The target was a sugar-binding protein from Pseudomonas.

Target sequence: MQGRLSESINARGEQTHFRYDARGYLIESERPDGRIDRYEVDAAGQLMRYIDPAQKKLQFRYNRSGRVVERLDASG

Starting antibody Fv, with heavy and light chains each numbered sequentially: VH: EVQLVESGGGLVQPGGSLRLSCAASGFEFLFIFMHWVRQAPGKGLEWVAYILAVRSITSYADSVKGRFTISADTSKNTAYLQMNSLRAEDTAVYYCARDDQDEGFGLGYWGQGTLVTVSS VL: DIQMTQSPSSLSASVGDRVTITCRASQSIGNYLAWYQQKPGKAPKLLIYSASSLHSGVPSRFSGSRSGTDFTLTISSLQPEDFATYYCQQTSGIGSGETFGQGTKVEIK

Folding the sequences together gives this model.
Amino acid sequence: MQGRLSESINARGEQTHFRYDARGYLIESERPDGRIDRYEVDAAGQLMRYIDPAQKKLQFRYNRSGRVVERLDASG
Amino acid sequence: EVQLVESGGGLVQPGGSLRLSCAASGFEFLFIFMHWVRQAPGKGLEWVAYILAVRSITSYADSVKGRFTISADTSKNTAYLQMNSLRAEDTAVYYCARDDQDEGFGLGYWGQGTLVTVSS
Amino acid sequence: DIQMTQSPSSLSASVGDRVTITCRASQSIGNYLAWYQQKPGKAPKLLIYSASSLHSGVPSRFSGSRSGTDFTLTISSLQPEDFATYYCQQTSGIGSGETFGQGTKVEIK
């Protein structure tokens, strides 16, 4: 993530708005149609779980160097 | 209609650089994994990298780590592959592809590919 | 790194035959395994995802199965249009990548 963006603009010019916690980690986005994405992070700010507006979960696992070593979809 | 179009391939000398583009349409790029997959002439498929743009989460094949960088520009709905320190074994058709977490991360959508030739 | 060992490397079969292709993962990948079909000069086409789920628009003669780290693609009654090369791919990213098998070329007698 390049700095602390308040929004992203897609190719049609539509905006997605971002919300951050007190430490500056992205925790929520609001899509142009108002639907919400949620982000759960660990103490180091690494993304542990992404939850889309349909409540489908995407999970990430990291090695000790902080690199992604596995991703899991809603079916595990 | 989901569509992916690669561009930027060409002839380059060993040690050179190229940037490939994958222009996507028909879906919101920000929340979708985009991949590069390559295929050397007469050879099998080799996965290269993916990106999830909203958090810039990336992963790379060992054969390209440190030399290739995947990136995305959501305002242009375009993914990129910056290829540096190119070698003859990087010669391949490069495909971009999209996966979907609803399909076990299977690559359901592919571009037509762009040819990269690394030769003296 | 995950090694995906696909066999056989090629086979010949007649229209109507039952064809099986196997793929073995070097460690557990759960059901994160996809199968693709590729015809000469074309991009690959997804057939099976999550080891056994049929991708939309794929004929029901294609099926996939898993036993531990062994995965099988089956074509129950081979058709002339099934002449192609088939690839498996692990899709979980374990071991720094989403590795493809080496491919299996299916030739129709």

All structures and changes in binding described here were computed predictions, not laboratory measurements.

The first step, heavy F33->D + light Y32->L, was predicted to bind far worse than its parent, the starting design. Heavy F33 in CDR-H1 had rested against target L58, F60 and R71, while light Y32 in CDR-L1 had touched target L72, D73 and G76 and hydrogen-bonded to D73. The variant had no reliable pose, and the loss of either ring could have been responsible.

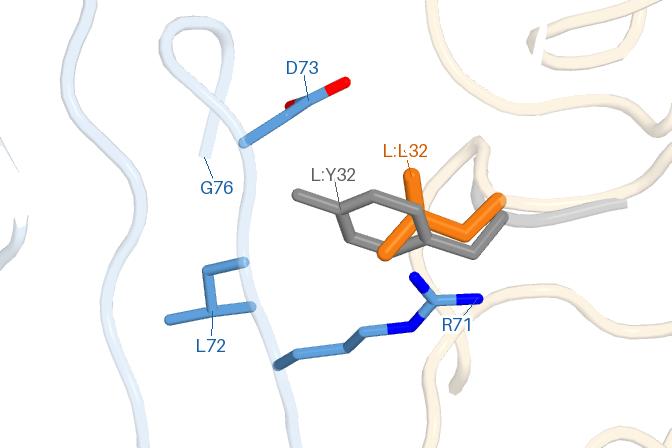
Light Y32->L is overlaid on the parent's pose near target L72, D73 and G76, with the old side chain gray, the new one orange and the target blue. In every panel, a dashed line is a polar contact in that particular model; the discussion ignores those that don't recur across predictions.

Introduced into CDR-L3, light S92->G produced a large loss in predicted binding. The serine's backbone had hydrogen-bonded to that of target R71, and the variant could not be placed with confidence. Glycine can make the same bond, so added flexibility in this version of the loop may have been the cause.

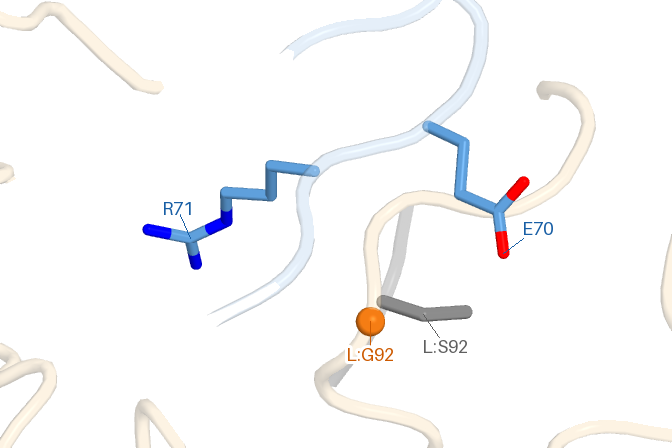
Light S92->G is overlaid on the parent's pose beside target E70 and R71.

Carrying heavy F31->D + light I94->Y, the antibody formed a much weaker modelled interaction than the parent. Heavy F31 had lain against target R31, D37 and Y50, and light I94 against target E70. No dependable pose emerged. A carboxylate near target D37 was plausibly unfavorable, though this step did not separate the two replacements.

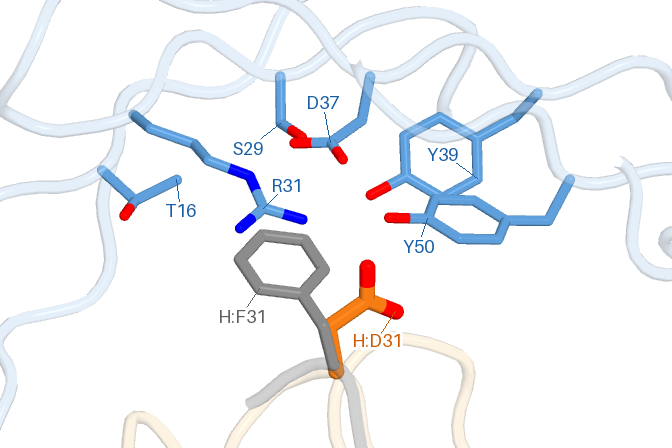
Heavy F31->D is superimposed on the parent's pose among target R31, D37 and Y50.

Next to the parent, the heavy L30->A variant was predicted to bind far worse. This CDR-H1 leucine had contacted target T16, and trimming it to a methyl group left the pose uncertain. Its nonpolar bulk apparently mattered more than that modest contact suggested.

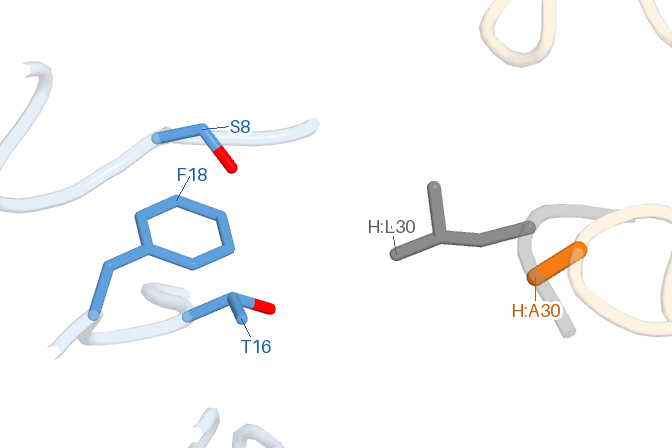
Heavy L30->A is shown with target S8, T16 and F18.

In CDR-H3, heavy Q101->G brought a steep drop in computed binding. The glutamine had hydrogen-bonded to target D52 and leaned on target L58. Glycine offers no side chain for either role and may also have loosened the loop; no convincing pose remained.

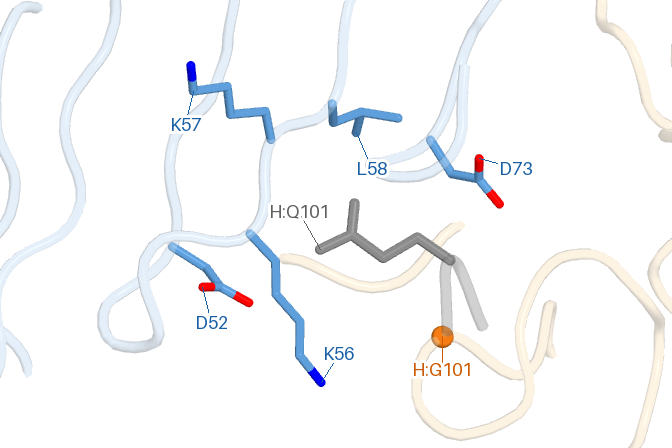
Heavy Q101->G is laid onto the parent's pose near target D52, K56 and L58.

With heavy F31->P + light Y32->N, the predicted interaction was far weaker than the parent's. The pair removed the ring facing target R31, D37 and Y50 along with the ring bound at target L72 and D73. Proline might also have distorted CDR-H1, but without a trustworthy pose the cause stayed open.

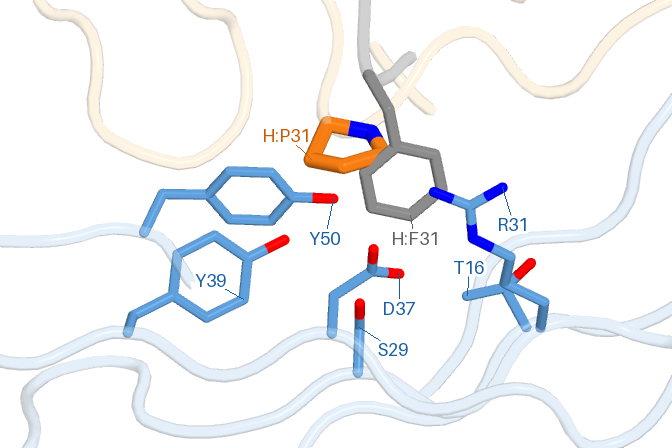
Heavy F31->P is shown among target R31, D37, Y39 and Y50.

The heavy L30->Y variant was expected to bind worse than the parent. Tyrosine kept the leucine's contact with target T16 and also reached target R31, so the contacts alone did not explain the loss. Together with the alanine result, this suggested a site suited to leucine's size and shape.

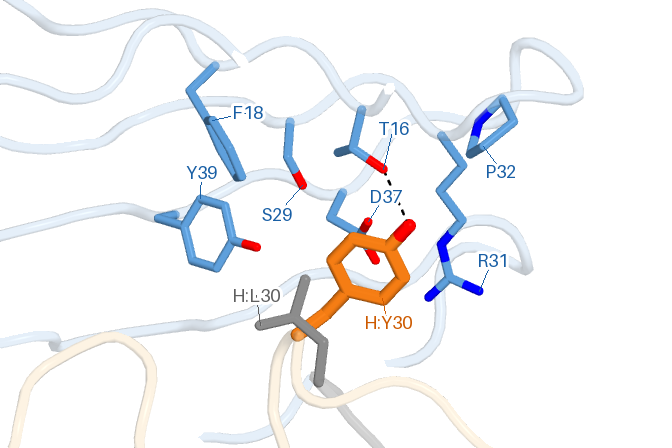
Heavy L30->Y appears beside target T16, F18 and R31.

Introduced into the still unchanged starting design, heavy R55->T + light S96->Q produced a gain in predicted binding. In CDR-H2, threonine retained the arginine's packing against target Y39 and L47 but gave up target L26 and a hydrogen bond to the target G45 backbone. In CDR-L3, where serine had made no lasting contact, the longer glutamine bonded to the backbone of target V68 and touched V69. Heavy N77 also met target A11. The extra reach of glutamine may have helped, but neither replacement was tested alone. Both were carried forward in the new parent.

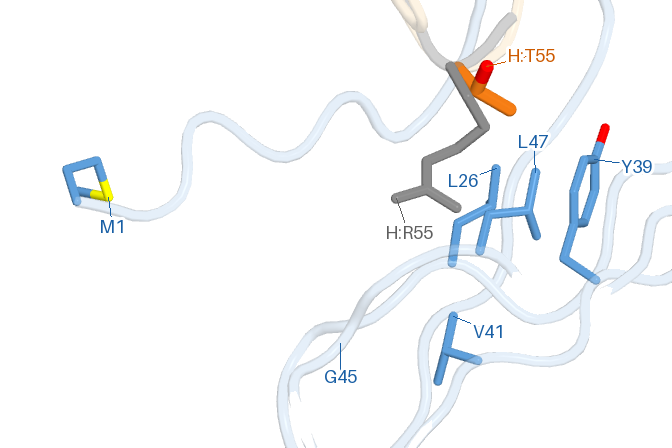
Heavy R55->T is shown with target L26, Y39, G45 and L47.

Carrying heavy L52->F + light I94->Y, the antibody formed a stronger modelled interaction than that parent. Heavy L52 in CDR-H2 had only grazed target F60, whereas phenylalanine settled against target Y50, L58 and F60, probably filling this hydrophobic patch better. Light I94 by then only brushed target R71, and the tyrosine lay against target E70.

Light E98 regained a salt bridge to target R71, while light T91 and S92 each lost a hydrogen bond to that residue and light Q96 slipped off target V69. Both replacements joined the parent, their separate shares unresolved.

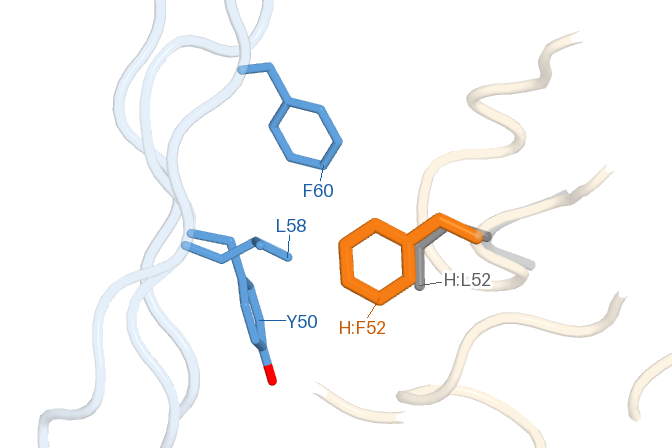
Heavy L52->F faces target Y50, L58 and F60.

Compared with this parent, the heavy F105->W variant was predicted to bind worse. The CDR-H3 phenylalanine had been seated among target L58, R71, L72 and D73. Tryptophan kept the first two and hydrogen-bonded to D73, but lost L72. Although heavy Q101 gained hydrogen bonds, heavy F31, heavy F52 and light Y32 all lost some packing, suggesting that the larger ring disturbed the wider fit.

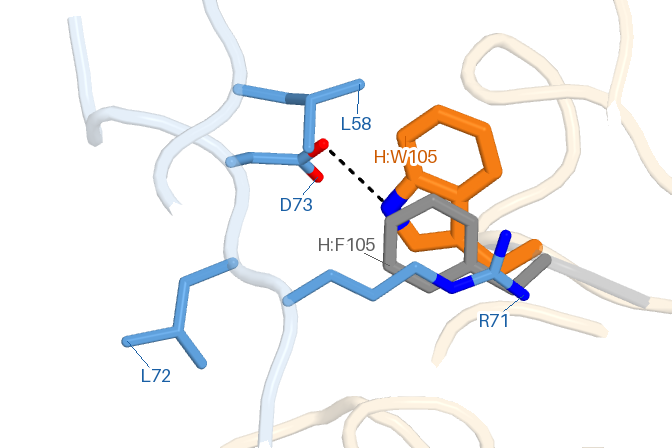
Heavy F105->W is shown among target L58, R71, L72 and D73.

Made in the same parent, light S92->G produced a gain in computed binding and was kept. Glycine only skimmed target R71, and the backbone hydrogen bond passed from light position 92 to light G93. Light Y94 additionally reached target L72, and heavy D62 in the framework formed a salt bridge with target R67. This replacement had been very damaging in the starting design. Perhaps flexibility paid only once neighbors such as light Y94 and Q96 could hold the loop against the target, although the heavy chain had changed too.

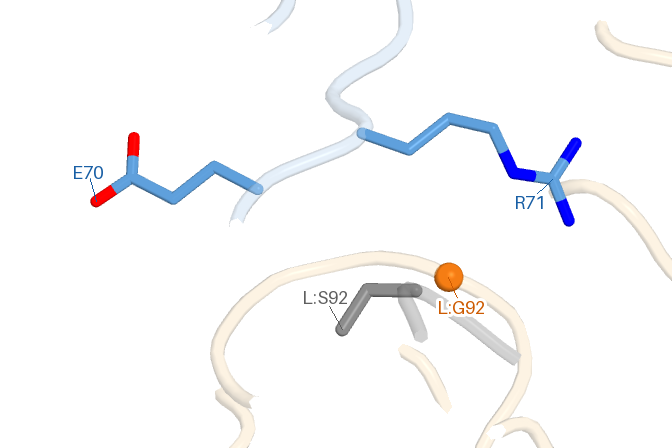
Light S92->G appears beside target E70 and R71.

With heavy F52->V, the predicted interaction was far weaker than that of the updated parent. Valine made no persistent contact where the ring had spanned target Y50, L58 and F60. A few contacts appeared elsewhere, but heavy S75 and N77 left target A11, and light G93 lost its bond to target R71. Since leucine had scarcely reached this patch, the site seemed to require size as well as hydrophobicity.

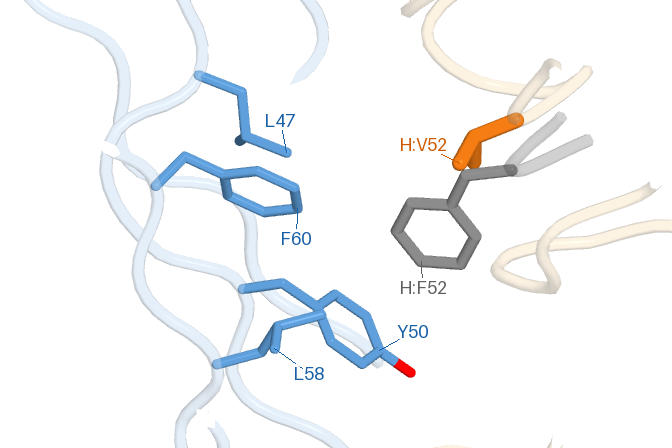
Heavy F52->V is shown with target L47, Y50, L58 and F60.

Next to the parent, the heavy F31->D + heavy F105->R variant was expected to bind much worse. Charges replaced the rings that had met target R31, D37 and Y50 on one side and target L58, R71, L72 and D73 on the other, and no reliable pose was found. Repulsion from target D37 and R71, respectively, may have compounded the lost packing.

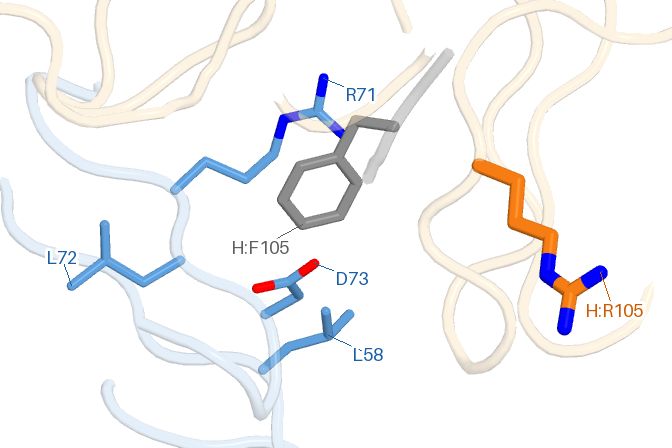
Heavy F105->R is overlaid on the parent's pose near target L58, R71, L72 and D73.

Introducing heavy L30->D + heavy F31->M caused a large loss in modelled binding. Aspartate traded the leucine's contact with target T16 for a salt bridge to target R31. Methionine kept target Y50 and reached L58, but abandoned R31 and D37. Despite some gains elsewhere, heavy framework hydrogen bonds to target S8 and A11 also disappeared. The new salt bridge apparently could not make up for the original CDR-H1 packing.

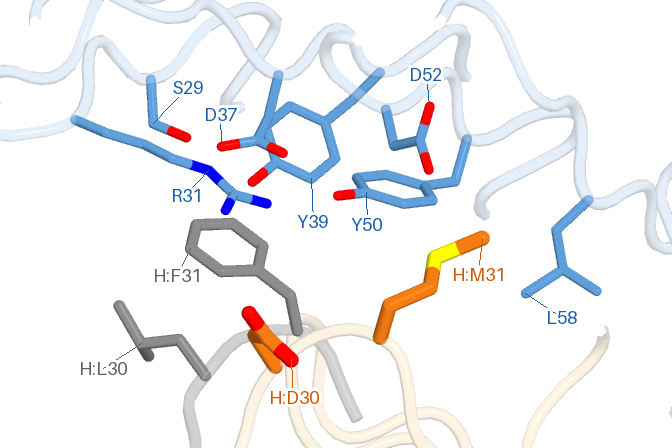
Heavy L30->D + heavy F31->M are shown with target R31, D37, Y50 and L58.

Carrying heavy F31->M + light Y32->V, the antibody had a far weaker predicted interaction than the parent. Methionine lacked the flat face presented to target R31, D37 and Y50, and valine could not supply the tyrosine's side-chain hydrogen bonding to target D73. Either could have mattered, and the pose was too uncertain to tell.

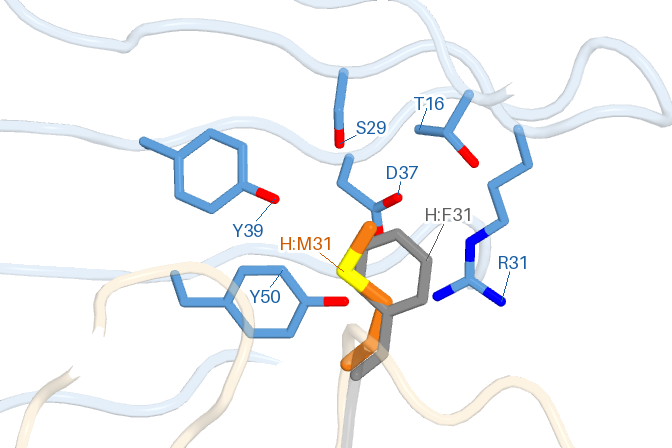
Heavy F31->M appears among target R31, D37, Y39 and Y50.

Relative to the parent, the heavy I57->R variant was computed to bind far worse. This CDR-H2 isoleucine had nestled against target L47 and F60, and the variant could not be placed reliably. A long, charged side chain was probably a poor match for that nonpolar surface.

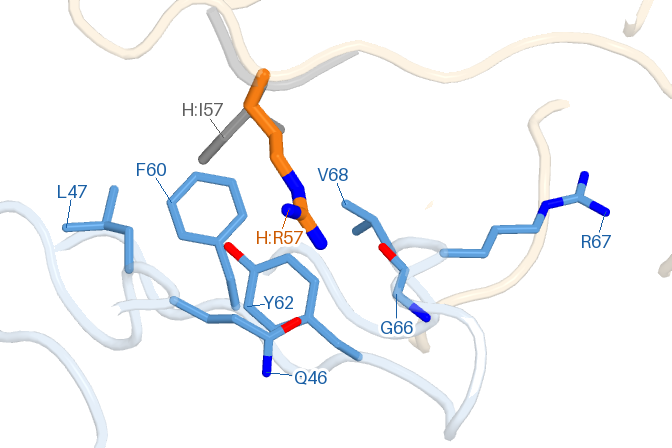
Heavy I57->R is laid onto the parent's pose near target L47, F60 and R67.

The best design overall carried heavy L52->F + heavy R55->T + light S92->G + light I94->Y + light S96->Q. It had a confidently modelled interface and was predicted to bind far better than the starting antibody.

Final sequence: VH: EVQLVESGGGLVQPGGSLRLSCAASGFEFLFIFMHWVRQAPGKGLEWVAYIFAVTSITSYADSVKGRFTISADTSKNTAYLQMNSLRAEDTAVYYCARDDQDEGFGLGYWGQGTLVTVSS VL: DIQMTQSPSSLSASVGDRVTITCRASQSIGNYLAWYQQKPGKAPKLLIYSASSLHSGVPSRFSGSRSGTDFTLTISSLQPEDFATYYCQQTGGYGQGETFGQGTKVEIK

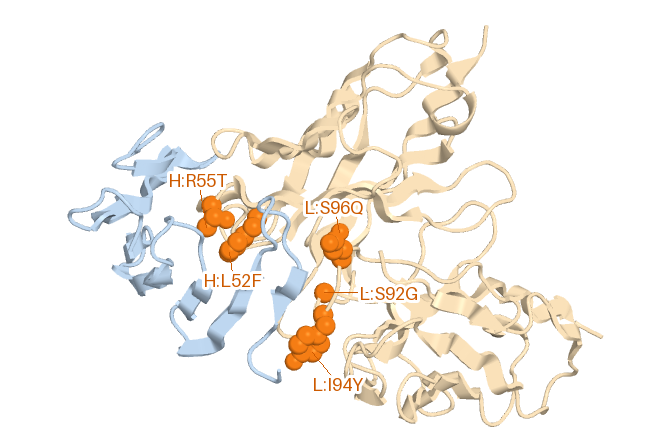
The whole final complex is shown with the target pale blue, the antibody pale orange and the side chains that differ from the start as orange spheres.

The predictions favored aromatic and aliphatic coverage of the target's strands. Phenylalanine suited heavy 52, over target Y50, L58 and F60, and heavy 105, between target L58 and L72. Leucine was preferred at heavy 30, isoleucine at heavy 57 and glutamine at heavy 101. The rings of heavy F31, heavy F33 and light Y32 also looked worth keeping, although they were only ever replaced in paired steps.

Around this core, the favored design set acids against the target's basic residues: heavy D99 and light E98 at target R71, heavy D102 at target K56, and heavy D62 and light D1 at target R67. CDR-L3 followed target V69 to L72 with backbone hydrogen bonds, supported by tyrosine at light 94 and glutamine at light 96. Glycine at light 92 was favored only with the other four replacements present. The predictions argued against putting charges at packing positions, shrinking heavy 30, 52 or 101, and enlarging heavy 30 or 105.